Minibinder variants against an actinomycete anti-sigma factor antagonist

The target was an anti-sigma factor antagonist from Actinomycetes.

Target sequence: MHVSHLAVSQHTTASGVHVLTLSGEIDYSSVAFAGWAFDSGAGDRCAPRTVIDFEHVTFMDCSGISFLVHAHRAAQEHDGWIRLANIAPPVQRLLHLVGLADLLPTYATLEAAFPS

Starting binder sequence: MARRMLREYLRELKREAREVGRDRRGINELFAELLRFLLQDLGFDEDKVLSMSEDDFDEILEELQDADEEEIDELIQEIVEEYQ

Computed backbone of the complex, before any changes:
């Protein structure tokens, strides 16, 4: 049995952008929690716009990649988007190895990911 | 044609997995590379391929570790049935 070490928080900016903040490890045992939080914040027909903040993510495996692809496609179905901020080099390498680096917009800082 | 490409890939994966051992980052990178191969080189179904778990991948590596050619062919069939 593995205890989840993933903490998730979220809020919505005044302009309607959802911010999903992830802390800890994203793996098979924790990824459903991130998915639940994302679905709860983006669960209506409005064009969902979500920034996912990875600043405190210390590990991510390929189950995290699957989550990100599903989140991206879910947002696109409603003319929304997701943006990834503060991606650490190991996570960026995973995105590159899978061939998704050009599909999932990434930003060096949280503030850079917000629309102007 | 998919089976022949997958056979060659699995032989290489077998060799690479021995070099990586139990290194968590290395295993994760091999997993990512298999996903890309199935999706982009073989064109398997995206939803099925992305449903592969770390446990599924670990099972593939375990089956591959001491596999002979017949066992590799069986693994190929399993991968095709599950992910194509």
């Amino acid at each position: 049995m593995h205890v989840s070490h993933l903490a998730v928080s979220q809020h919505t900016t005044a302009s309607g952008v959802h911010v999903l903040t992830l802390s800890g490890e994203i793996d098979y045992s924790s990824v459903a929690f991130a998915g639940w939080a994302f679905d709860s914040g983006a669960g209506d027909r409005c064009a969902p716009r979500t920034v996912i903040d990875f600043e405190h993510v210390t590990f991510m495996d390929c189950s995290g990649i699957s989550f990100l692809v599903h989140a991206h496609r879910a947002a696109q179905e409603h003319d929304g988007w997701i943006r990834l901020a503060n991606i650490a080099p190991p996570v960026q390498r995973l995105l590159h190895l899978v061939g998704l680096a050009d599909l999932l917009p990434t930003y060096a800082t949280l503030e850079a990911a917000f629309p102007s | 044609m998919a089976r022949r490409m997958l056979r060659e890939y699995l032989r290489e994966l077998k060799r690479e997995a021995r070099e990586v051992g139990r290194d968590r980052r290395g295993i994760n990178e091999l997993f990512a590379e298999l996903l890309r191969f199935l999706l982009q080189d073989l064109g398997f179904d995206e939803d099925k391929v992305l449903s592969m778990s770390e446990d599924d991948f670990d099972e593939i590596l375990e089956e591959l570790q001491d596999a002979d050619e017949e066992e590799i062919d069986e693994l190929i069939q399993e991968i095709v049935e599950e992910y194509q």

All complexes were computer models, and the binding outcomes were predicted from them rather than measured.

1. E29N was predicted to weaken binding relative to the starting design. Glu29, in the binder's second helix, had formed a salt bridge with target Arg93 and rested against both that residue and Leu97. The mutant could not be placed reliably on the target, but a shorter, neutral asparagine would have given up the charge pairing.

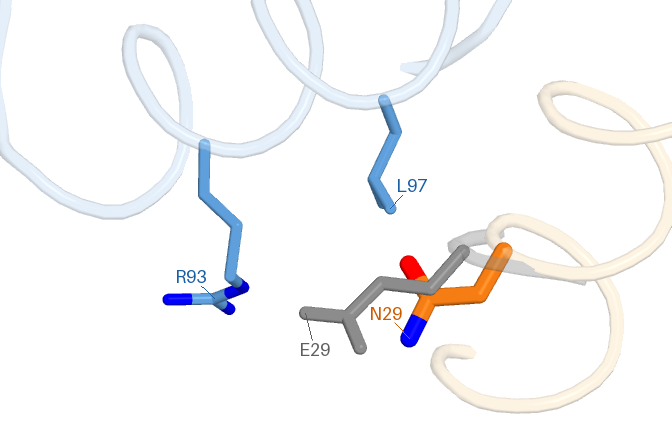
E29N beside target Arg93 and Leu97, with the old side chain in gray, the new one in orange and target residues in blue. Throughout, dashed lines are the polar contacts of just the one model drawn; some don't hold up in repeat predictions, and the text doesn't count them.

2. N28T/E29Y also lowered predicted affinity, leaving the starting design as the current lead. Binder Asn28, in helix 2, had hydrogen-bonded to the backbone of target Met60 and Cys62 while lying against Asp61. No dependable binding geometry emerged. Removing the Glu29 charge may have sufficed for the decline, so the threonine's effect remained unknown.

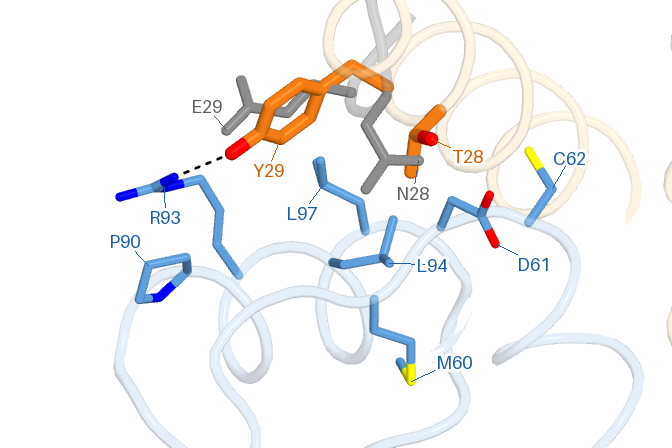
N28T/E29Y with target Met60, Asp61, Cys62, Arg93 and Leu97.

3. F31M was predicted to stabilize the complex, and this mutant became the current lead. Both side chains at this helix 2 position packed against target Cys62, while binder Arg36 lost its hydrogen bond to the backbone of target His96. Flexible methionine may have fitted more easily than a rigid ring, but the contacts did not explain the gain.

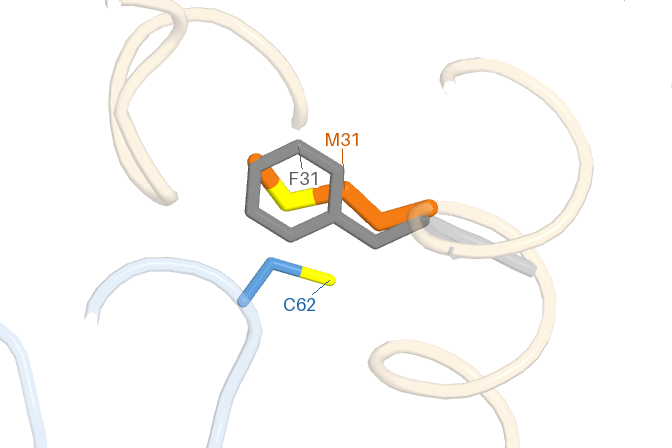
F31M next to target Cys62.

4. With E46P/D47F, predicted affinity fell far below that of the current lead. In binder helix 3, Glu46 had paired with target Arg73, and Asp47 had only grazed target His70. The mutant's placement was uncertain. Loss of negative charge near the arginine and distortion of the helix by proline were both plausible causes.

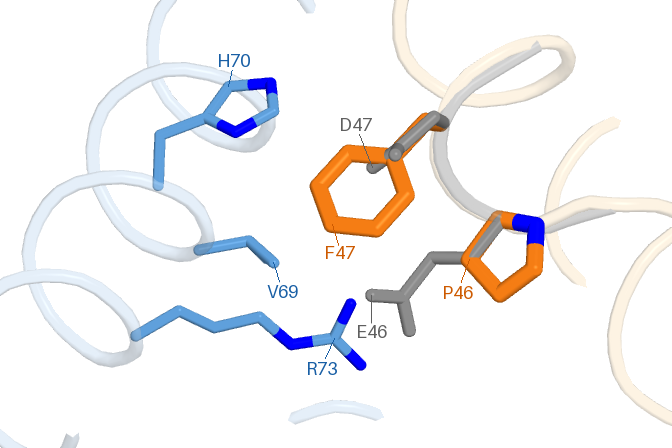
E46P/D47F superimposed on the earlier design's pose, near target Val69, His70 and Arg73.

5. A32V/E33M/E54R was predicted to destabilize the complex severely. In binder helix 2, Ala32 had brushed target Cys62, Leu94, Leu97 and Val98, and Glu33 had leaned on Leu97. Binder Glu54, in helix 4, had sat near the like charge of target Asp61. Arginine should have relieved that repulsion, so crowding by valine was a possible cause, although no reliable model was available to show it.

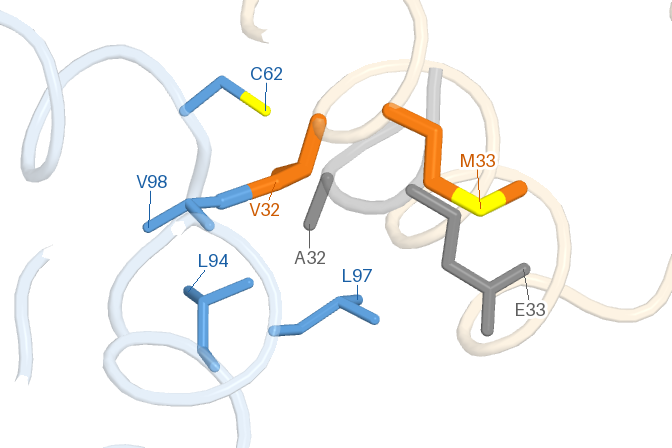
A32V/E33M among target Cys62, Leu94, Leu97 and Val98.

6. E29H/A32V was predicted to weaken binding greatly and gave no convincing bound arrangement. Histidine removed the acidic partner of target Arg93, and valine again added bulk where alanine had lain close to several target side chains. The recurrence of A32V in a large loss suggested limited room at binder position 32, though that change was never tested alone.

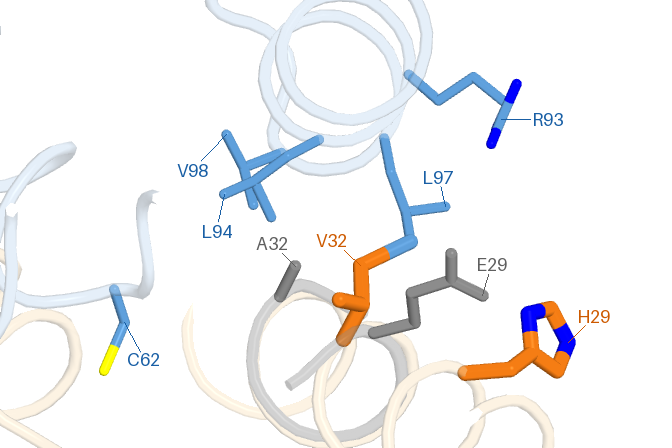
E29H/A32V with target Cys62, Arg93, Leu94, Leu97 and Val98.

7. For R24K/N28L, predicted affinity was much lower. Binder Arg24, in helix 2, had made a salt bridge with target Glu25 and lain against Phe59. Lysine retained the charge, whereas leucine at binder position 28 put a larger, nonpolar group beside the target backbone that asparagine had bonded. That mismatch might have been costly, but the mutant's contacts were unresolved.

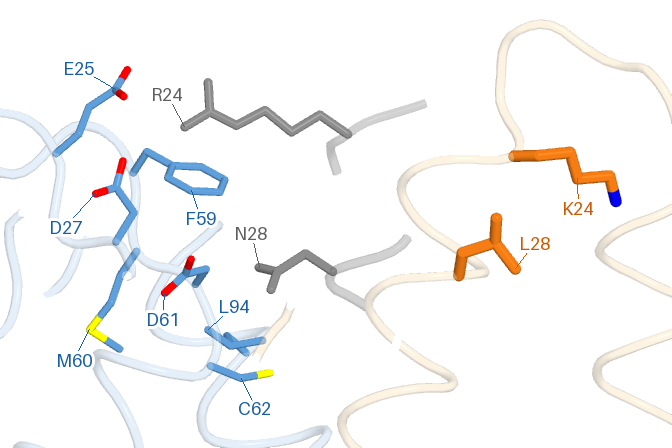
R24K/N28L laid over the earlier design's pose, with target Glu25 and Phe59 through Cys62.

8. R24H/M31S/L35I was predicted to destabilize the complex markedly. Mostly neutral histidine was a poor replacement for arginine opposite target Glu25. Farther along helix 2, binder Met31 and Leu35 had both covered target Cys62, with Leu35 also reaching Val98. Serine and isoleucine may have covered this patch less well, but without a trustworthy structure this remained conjecture.

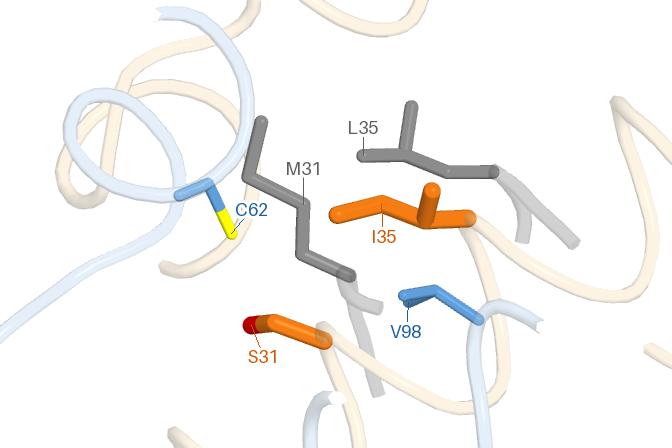
M31S/L35I beside target Cys62 and Val98.

9. Q40F/L50S brought a steep drop in predicted affinity, and the binding mode was left undefined. Binder Gln40, in helix 2, had hydrogen-bonded to the backbone of target Gly99. Binder Leu50, in helix 3, had touched target Val69 and bonded through its own backbone to Ser66. The changes removed a polar amide and a hydrophobic side chain, and either loss could have mattered.

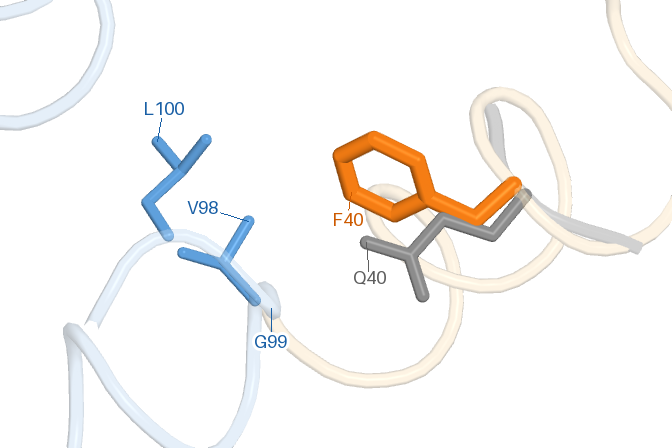
Q40F overlaid on the earlier design's pose, near target Val98, Gly99 and Leu100.

10. L35F/D55K was predicted to strengthen binding, and both changes joined Met31 in the current lead. Binder Phe35 met target Cys62 and Val98 as leucine had, perhaps filling that hydrophobic space more completely. Neither residue at binder position 55, in helix 4, held a persistent target contact, although the charge reversal could have acted at a distance.

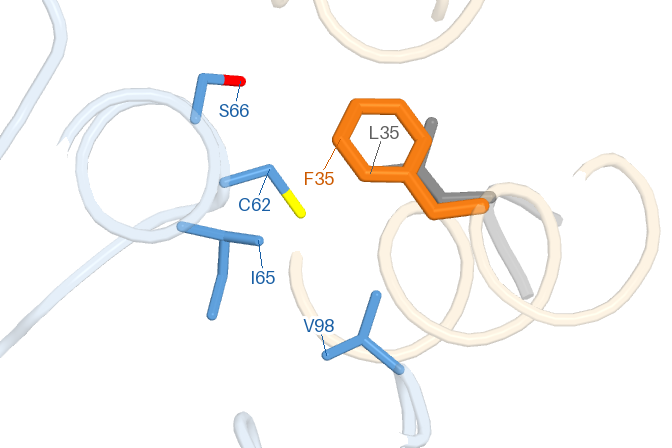
L35F with target Cys62, Ile65, Ser66 and Val98.

11. N28A/M31Q/E54S raised predicted affinity, and all three changes were carried forward. Binder Ser54 hydrogen-bonded to target Asp61, replacing a close approach of like charges, and Gln31 stayed against target Cys62. Binder Ala28 still touched Asp61 but gave up the bonds to the target backbone and a contact with Leu94, while binder Leu50 lost its packing against target Ser66. Relief of repulsion may have outweighed these losses. The Asn28 hydrogen bonds were evidently dispensable in this combination.

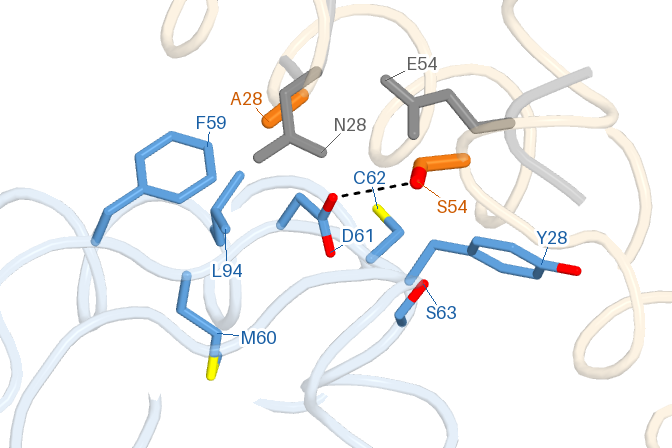
N28A/E54S with target Tyr28, Phe59 through Ser63, and Leu94.

12. E33F/S53F was predicted to destabilize the complex. Binder Phe33 kept the contact with target Leu97, but binder position 53, in a loop, switched from target Tyr28 to Cys62. Binder Phe35 moved from target Cys62 to Ile65, and hydrogen bonds from binder Arg36 and Ser54 to target His96 and Asp61, respectively, disappeared. Binder Gln31 gained a bond to the Cys62 backbone and binder Asp47 a salt bridge with target Arg73, apparently too little to offset the rearrangement.

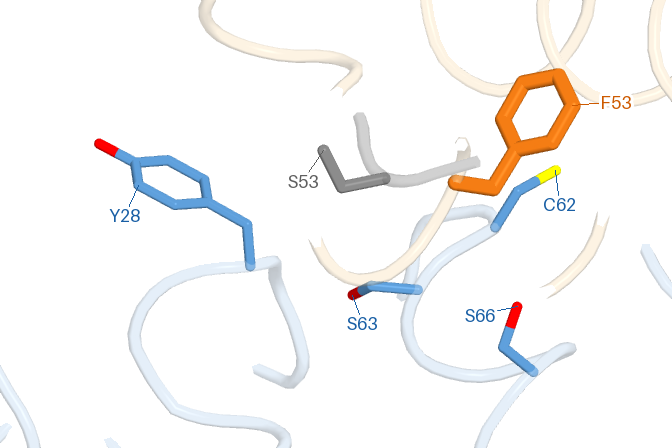
S53F near target Tyr28, Cys62, Ser63 and Ser66.

13. R24I/L50Q was predicted to weaken binding sharply. In the current lead, Arg24 had paired with target Glu25 and Asp27, and Leu50 had rested on target Val69. The mutant had no well-defined placement. Both changes looked chemically mismatched, offering hydrocarbon to an acidic loop and a polar amide to a hydrophobic surface.

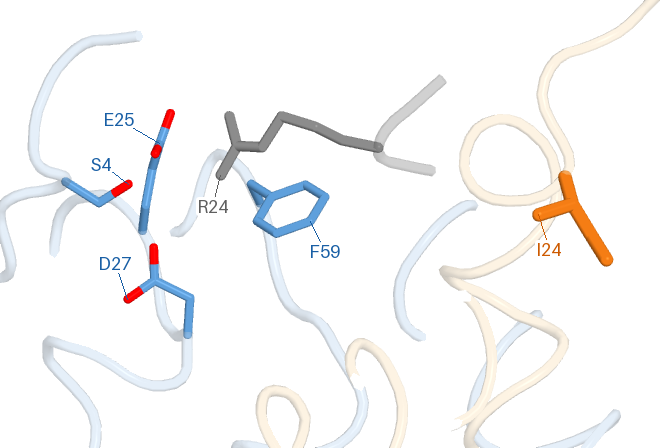
R24I mapped onto the earlier design's pose, with target Glu25, Asp27 and Phe59.

14. L50A alone gave lower predicted affinity. Binder Ala50 preserved the backbone hydrogen bond to target Ser66 but no longer reached Val69. The decline came despite a new salt bridge between binder Asp47 and target Arg73, suggesting that side-chain packing at position 50 mattered in its own right.

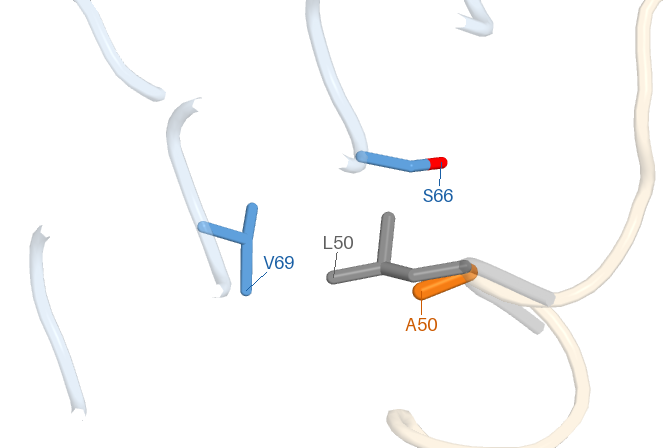
L50A beside target Ser66 and Val69.

15. K48R/L50F was predicted to stabilize the complex, and the mutant took over as the current lead. Binder Phe50 retained the interactions with target Ser66 and Val69 and extended to Val98. Binder Asp47 paired with target Arg73, and binder Ser54 added packing against target Asp61 and a hydrogen bond to the Tyr28 backbone. Position 48, in helix 3, had no lasting target contact before or after, making the larger ring the likelier contributor, though it was not tested separately.

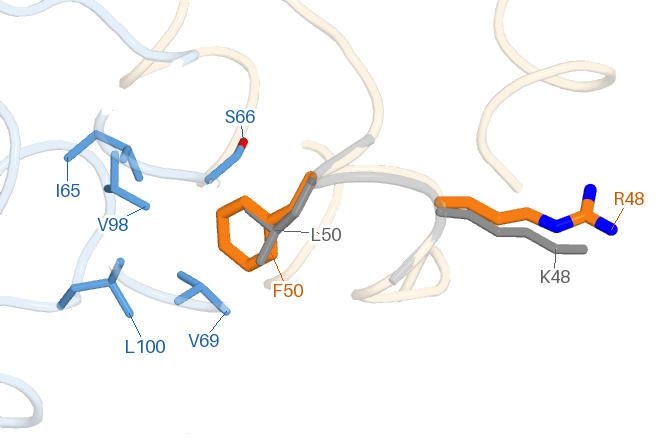
K48R/L50F with target Ile65, Ser66, Val69, Val98 and Leu100.

16. R24K/D47A left predicted affinity essentially unchanged, and the current lead was retained. Binder Lys24 reproduced arginine's contacts with target Glu25 and Phe59. Binder Ala47 surrendered the salt bridge to target Arg73, while Phe50 gained packing against target Ser66. Unless opposing effects cancelled, that bridge mattered little and lysine was an adequate substitute, which cast suspicion on N28L in mutant 7.

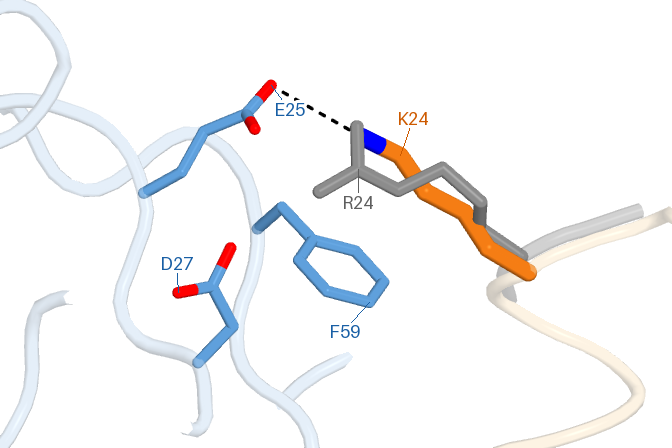
R24K near target Glu25, Asp27 and Phe59.

Mutant 15 was the best overall, with far higher predicted affinity than the starting design, from which it differed by N28A/F31Q/L35F/K48R/L50F/E54S/D55K.

Final binder sequence: MARRMLREYLRELKREAREVGRDRRGIAELQAELFRFLLQDLGFDEDRVFSMSSKDFDEILEELQDADEEEIDELIQEIVEEYQ

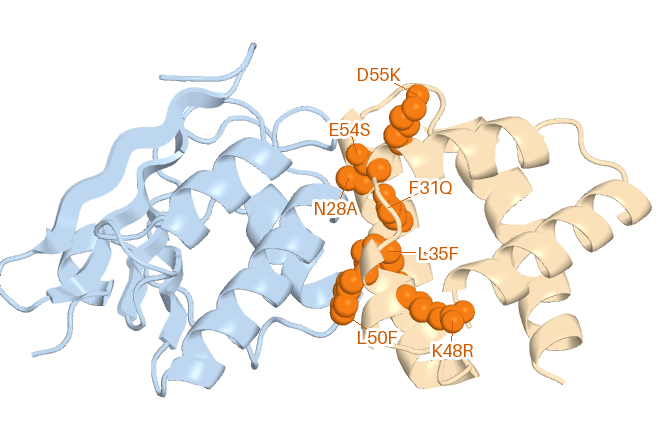
The whole final complex, with the target in pale blue, the binder in pale orange and side chains that differ from the start as orange spheres.

The predictions favored a hydrophobic center flanked by complementary charges. At the center, binder Phe35 and Phe50 together covered target Cys62, Val69 and Val98, while binder Arg36 lay along target Leu97 and Val98 and bonded to the His96 backbone. Nearby, the preferred binder had alanine at 28 and 32 and a flexible glutamine at 31. Around these, the models favored a positive side chain at binder position 24 for target Glu25, glutamates at 29 and 46 for target Arg93 and Arg73, and a small hydrogen-bond donor at 54 for target Asp61.

Single changes argued against replacing binder Glu29 with a short neutral residue or trimming position 50 to alanine. Combined changes argued more tentatively against uncharged residues at 24, leucine at 28, valine at 32, proline at 46, polar side chains at 50 and a bulky ring at 53.